# Reshaping a minibinder for a biotin carboxyl carrier protein

Our target is the biotin carboxyl carrier protein subunit of acetyl-CoA carboxylase from Flavobacteriales: MITGKYQNTSTAIDDLFISNYLVIKKEDYSITLEKNGVKYNCRLLHFDQENNSVLLKVNGKRVQITLEKQVDSILKKFGISSNSSTDVDQLKAPMPGVVLAIKVKPGDTIKKGDPLVILEAMKMENVLGSPIDGVIESIEVNENDTIEKNTSLIKFEKK

We start from this 64-residue minibinder: PSKKEMVKKLLEKAESSESMYITVDEEILEEEGLSDEEMEKMVKDILEIFFIFLSYLKELRKKQ

The site consists mostly of target strands. The binder's first helix lies against target Leu44 and Phe47, its strand pairs with target Gln64 to Glu68, and its second helix sits by target Lys61. Its third helix crosses target Tyr21, Ile31 and Leu56.

All the structures and binding changes we discuss come from computer predictions, with no laboratory measurement. Each mutant is compared with the parent sequence, the best binder so far.

## Ser17Asp + Asp45Trp + Phe51Trp + Glu59Gln

In the third helix, Asp45 and Glu59 form salt bridges with target Lys35 and Lys26, while Phe51 touches target Ile13 and Phe17. The modelled interface deteriorates. Trp51 finds target isoleucines in a shifted pose, but both bridges vanish, which may outweigh that packing.

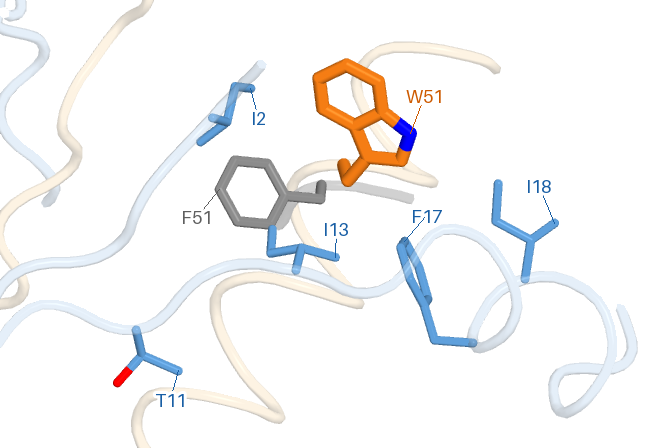
Phe51Trp is shown with the old side chain gray, the new one orange, and target residues including Ile2, Ile13 and Ile18 blue. Dashes in these pictures mark polar contacts in a single prediction; the discussion ignores those that don't recur across predictions.

## Lys13Tyr + Ile22Arg + Leu47Phe + Tyr56Arg

Strand residue Ile22 rests on target Ile65, and Tyr56 hydrogen-bonds to the backbone of target Glu27. This mutant greatly underperforms in silico. Arg22 only grazes the target, and Arg56 loses that bond along with target Tyr29. Charge probably suits neither packing position.

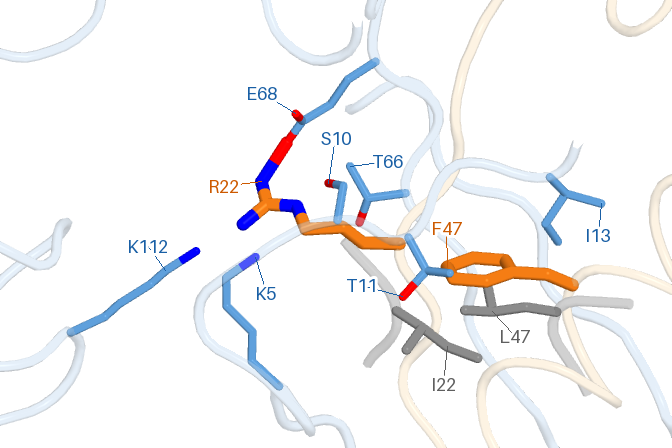
Ile22Arg + Leu47Phe appear with target Lys5, Ile13 and Thr66.

## Ser19His + Phe50Val + Phe53Gly + Leu57Asn

From the third helix, Phe50 and Phe53 cover a hydrophobic patch including target Ile31, Leu44, Val54 and Leu56. The modelled interface deteriorates sharply, leaving no reliable placement. Removing both rings plausibly hollows out the contact, though neither is tested alone.

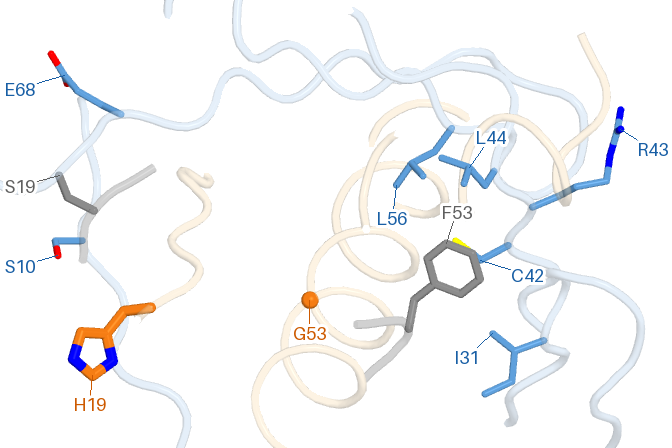
Ser19His + Phe53Gly are overlaid on the parent pose, with target Ile31, Leu44 and Glu68.

## Lys9Arg + Ser16Thr + Glu18Asp + Ile22Leu

Here loop residue Glu18 touches target Gln70, and Ile22 meets target Ile65. In silico, the mutant performs about the same, so we keep the parent sequence. The pose shifts, and Leu22 retains hydrophobic packing. New backbone bonds to target Thr3 and Lys5 may offset a lost salt bridge to target Lys61.

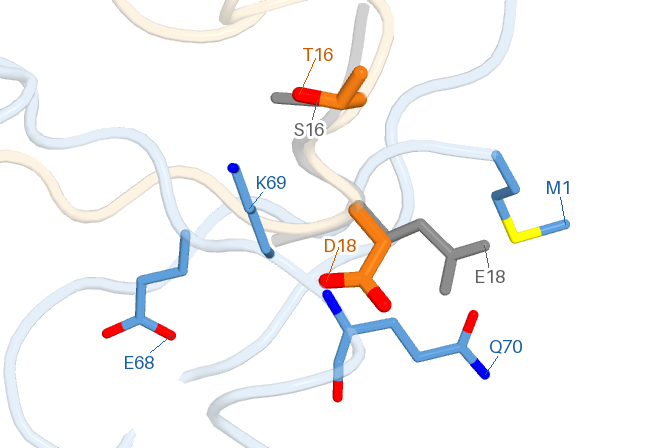
Glu18Asp + Ser16Thr appear in the new pose with target Glu68, Lys69 and Gln70.

## Lys3Ile + Ile22Tyr + Asp25Leu + Asp45Leu

Binder Lys3, Ile22 and Asp45 contact target Tyr29, Ile65 and Lys35, respectively. We see a large deterioration in the modelled interface, and the pose becomes uncertain. A bulky Tyr22 might disturb strand pairing, but we have no contacts to check.

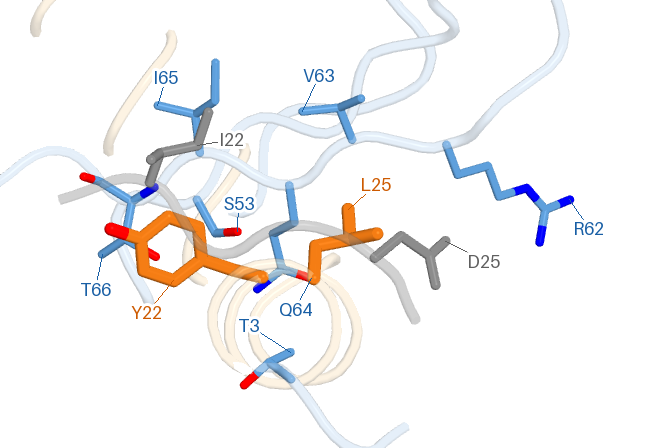
Ile22Tyr + Asp25Leu are overlaid on the parent pose near target Val63, Gln64 and Ile65.

## Tyr21Thr + Ile22Lys + Met39Val + Glu59Asp

Next to Ile22 on the strand, Tyr21 pairs with the backbone of target Thr66 and hydrogen-bonds to target Glu68. The mutant underperforms badly in silico, with no dependable pose. Losing the ring while charging its hydrophobic neighbour may unsettle the strand.

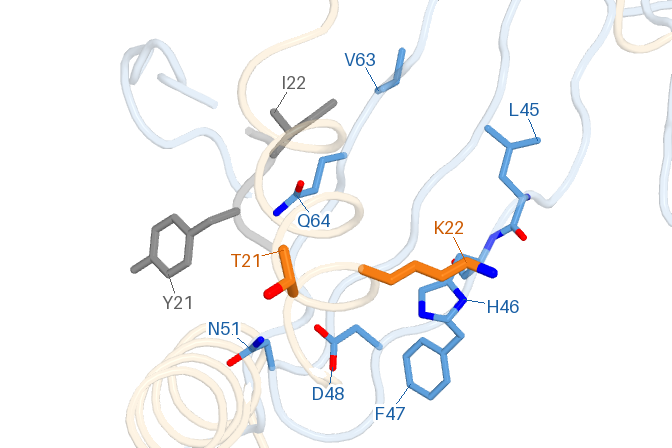
Tyr21Thr + Ile22Lys are placed on the parent pose, with target Phe47, Val63 and Gln64.

## Lys3Ile + Met6Asp + Glu40Pro + Asp45Glu

In the first helix, Lys3 touches target Tyr29, and Met6 lies against target Leu44, His46 and Phe47. The modelled interface improves, and all four substitutions enter the parent sequence.

In a shifted pose, Ile3 adds target Leu44 and Leu45, while Asp6 hydrogen-bonds to target His46 and the backbone of Phe47. Binder Glu45 trades the bridge to target Lys35 for a hydrogen bond to target Tyr40. Better anchoring of the first helix is a plausible reason, though no substitution is isolated.

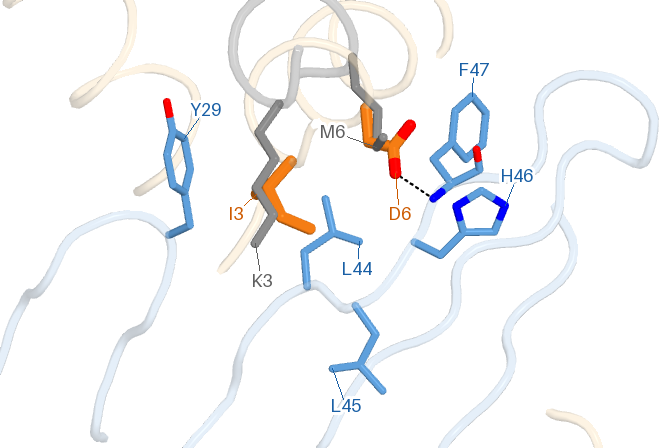
Met6Asp + Lys3Ile appear in the new pose with target Leu44, His46 and Phe47.

## Asp6His + Ala14Val + Glu48Ala + Phe51Met

Asp6 makes the bonds we just saw, while third-helix Glu48 bonds to target Tyr21 and Lys35. This combination underperforms in silico. His6 keeps the same partners, but Ala48 loses its polar links, and binder Glu31 loses a bridge to target Arg62. The contacts do not single out a cause.

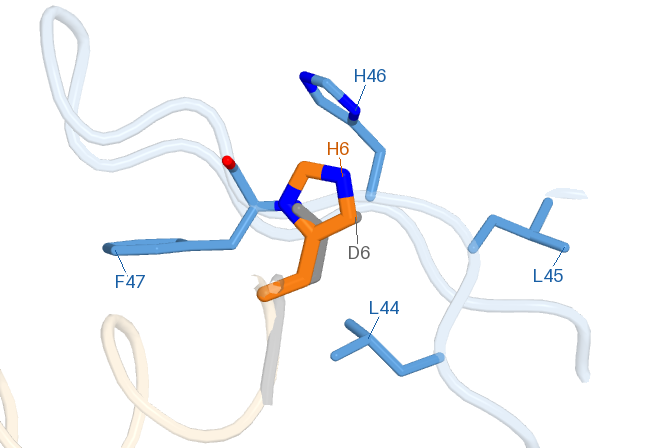
Asp6His appears in the new pose beside target His46 and Phe47.

## Leu29Lys + Glu31Arg + Glu45Asp + Tyr56Pro

Second-helix Glu31 pairs with target Arg62, and Tyr56 nestles among target Lys26, Tyr29 and Ile31. The modelled interface deteriorates severely, and no clear pose emerges. Arg31 may repel the target's arginine, while proline removes a ring and could distort the third helix.

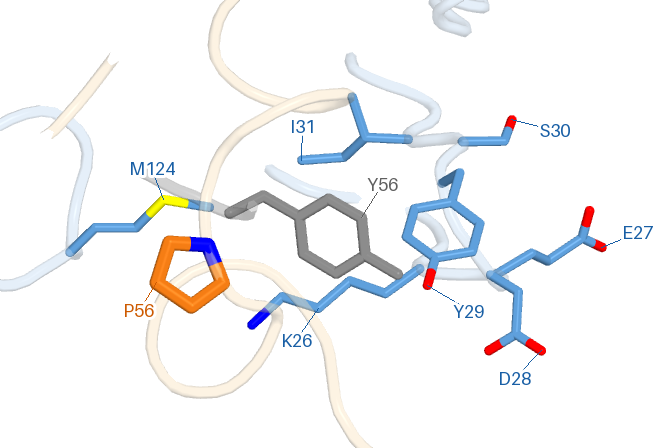
Tyr56Pro is overlaid on the parent pose near target Lys26, Tyr29 and Ile31.

## Ser16Ile + Ser17Ile + Glu18Phe + Phe53Arg

Binder Glu18 now bridges to target Lys69, while Phe53 still covers the hydrophobic patch. In silico, the mutant underperforms by a wide margin and cannot be placed reliably. Burying a charge at position 53 is a likely cost.

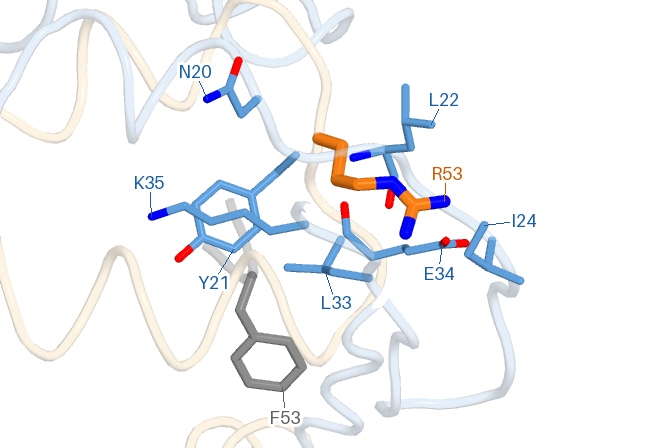
Phe53Arg is placed on the parent pose, with target Tyr21, Leu33 and Lys35.

## Lys4Asn + Ser19Tyr + Glu48Met + Leu57Tyr

Strand residue Ser19 pairs with the backbone of target Gln70, and Leu57 touches target Tyr29. The modelled interface deteriorates greatly. Both tyrosines gain hydrogen bonds, but that backbone pairing disappears, as does binder Met20's packing against target Leu67. The larger side chains may unseat the strand.

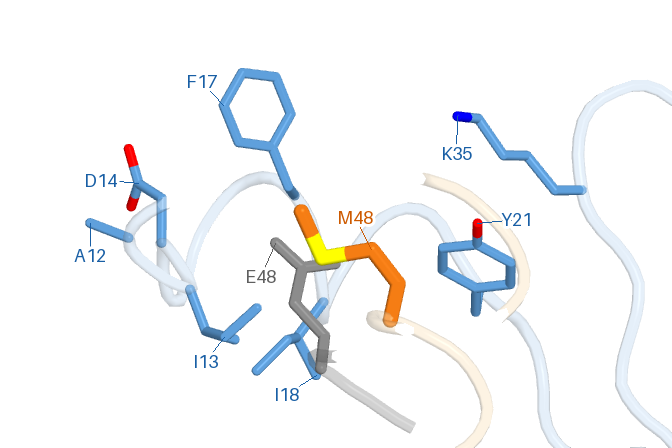
Glu48Met is shown with target Ile13, Phe17 and Tyr21.

## Pro1Ser + Lys13Tyr + Ser19Asn + Glu48Ala

First-helix Lys13 touches target Leu67, and Glu48 bonds to target Tyr21 and Lys35. This mutant outperforms in silico and becomes the parent sequence.

Tyr13 spreads across target Phe47, Leu67 and Lys69 and hydrogen-bonds to target Asn52, so a ring with a polar tip seems to suit this mixed surface. Asn19 preserves the backbone pairing, and Ala48 still touches target Phe17 and Tyr21. Notice that Lys13Tyr and Glu48Ala each appear in an earlier underperformer, so the accompanying substitutions matter.

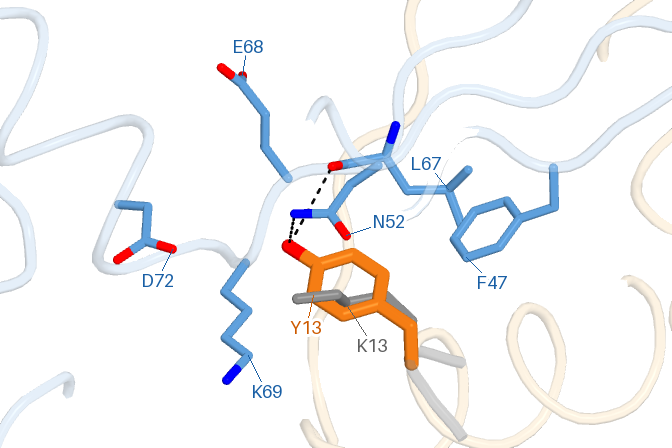
Lys13Tyr is shown with target Phe47, Asn52 and Leu67.

## Glu18Trp + Phe51Tyr + Ile52Leu + Leu54Met

Binder Glu18 pairs with the backbone of target Met1, and Phe51 sits among target Ile2, Ile13 and Ile18. The modelled interface deteriorates steeply. Leu52 keeps its partners, but Trp18 loses the pairing and Tyr51 leaves target Ile13, perhaps because a hydroxyl fits poorly there.

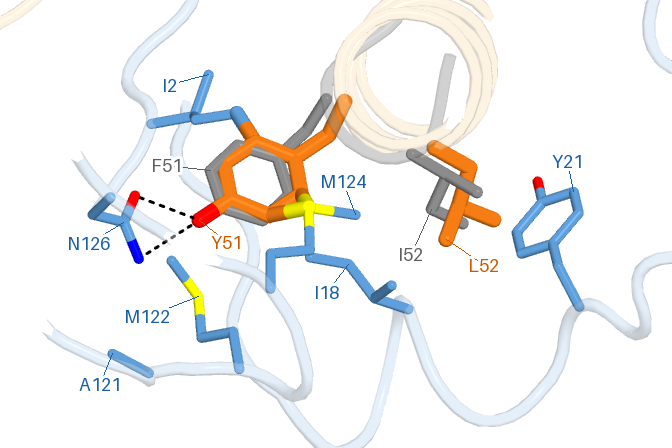
Ile52Leu + Phe51Tyr appear in the new pose with target Ile18, Tyr21 and Met122.

## Lys9Tyr + Leu10Ile + Glu45Arg + Tyr56Trp

Binder Leu10 reaches target Leu67, Glu45 now bridges to target Lys35, and Tyr56 touches target Tyr29. The mutant underperforms heavily in silico. All three contacts disappear, although Trp56 gains a bond to the backbone of target Ser30. Charge reversal and altered shapes may both contribute.

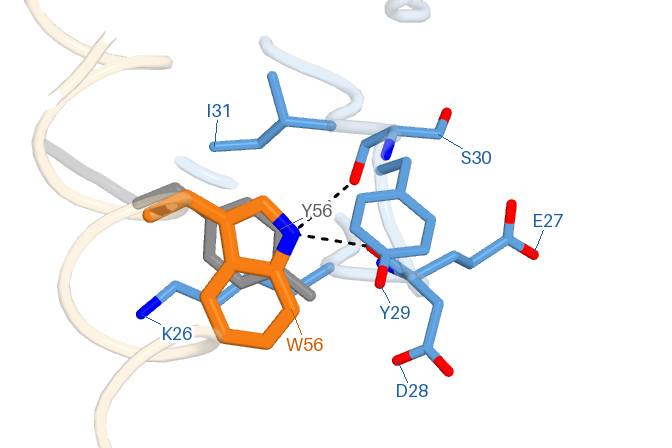
Tyr56Trp is shown with target Lys26, Glu27 and Ser30.

## Lys9Arg + Ala14Ile + Ser17Met + Tyr21Lys

On the strand, Tyr21 lies against target Thr3, Lys5, Gln70 and Ser73. A large deterioration of the modelled interface follows. Lys21 keeps the backbone bond to target Glu68 but none of that packing, suggesting that the ring matters beyond strand pairing.

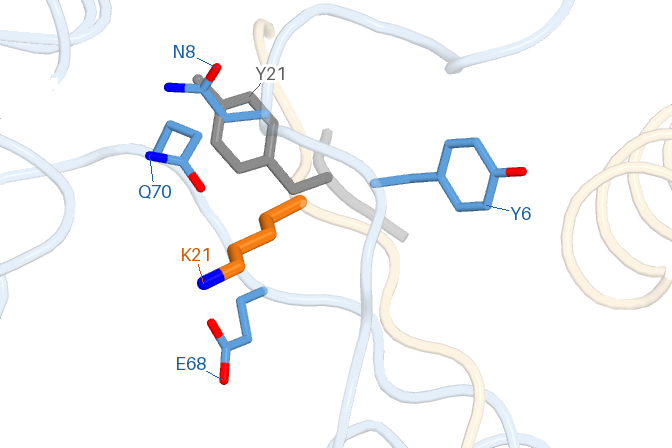
Tyr21Lys appears in the new pose with target Glu68 and Gln70.

## Lys9Gln + Leu10Arg + Ile22Gln + Glu45Ile

Binder Leu10 contacts target Phe47, Val54 and Leu67, while Ile22 sits among target Ile2, Ile13, Ile65 and Leu67. This mutant drastically underperforms in silico, without a trustworthy pose. Polar side chains probably fit poorly in these two hydrophobic spots.

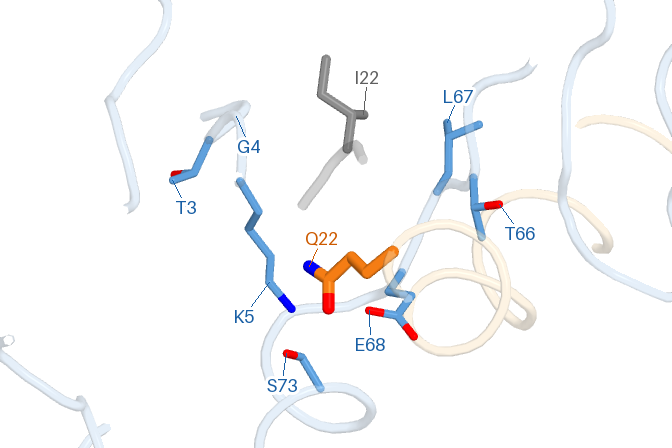
Ile22Gln is overlaid on the parent pose near target Thr3, Lys5 and Leu67.

## Ser16Gln + Glu26Phe + Ile28Tyr + Glu31Trp

In the second helix, Ile28 touches target Arg62 and Gln64, and Glu31 bridges to that arginine. The modelled interface deteriorates sharply. Phe26 and Trp31 reach target Val63, but the bridge is gone and Tyr28 makes little contact. Three aromatic side chains may be too bulky here.

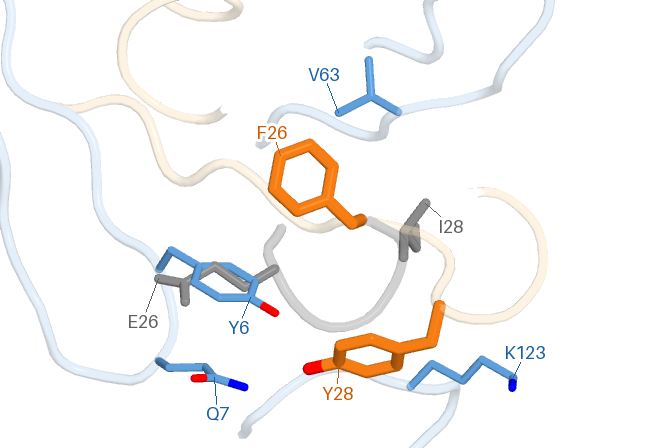
Ile28Tyr + Glu26Phe appear in the new pose with target Tyr6, Gln7 and Val63.

## What this target wants

Our best design carries Pro1Ser + Lys3Ile + Met6Asp + Lys13Tyr + Ser19Asn + Glu40Pro + Asp45Glu + Glu48Ala: SSIKEDVKKLLEYAESSENMYITVDEEILEEEGLSDEEMPKMVKEILAIFFIFLSYLKELRKKQ

It far outperforms the starting design in silico, and its interface is predicted with confidence.

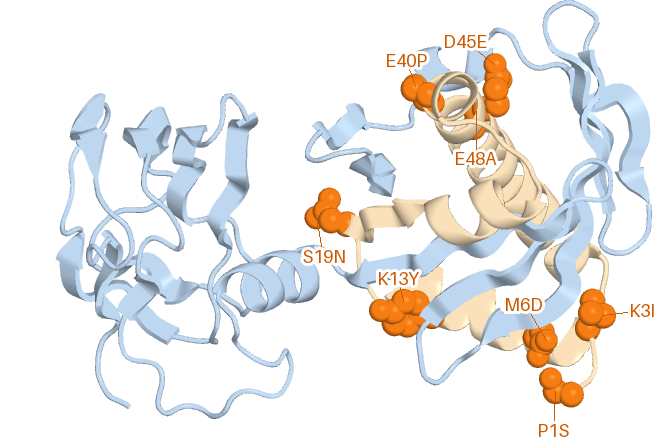
The whole complex shows the target in pale blue, the binder in pale orange and the substituted side chains as orange spheres.

Because substitutions come in groups, our lessons are inferences. The predictions favor a binder strand paired with target backbone on both sides, carrying an aromatic ring at 21 and isoleucine or leucine at 22. On the first helix, they favor hydrophobic Ile3 and Leu10 alongside hydrogen-bonding Asp6 and Tyr13. On the third, they favor aromatic Phe50, Phe51, Phe53 and Tyr56. Acidic binder residues at 31, 45 and 59 complement target Arg62, Lys35 and Lys26.

They argue against charge at binder positions 10, 22 and 53, reversing the charge at 31 or 45, proline at 56, and crowding the second helix or positions 18 and 19 with large rings.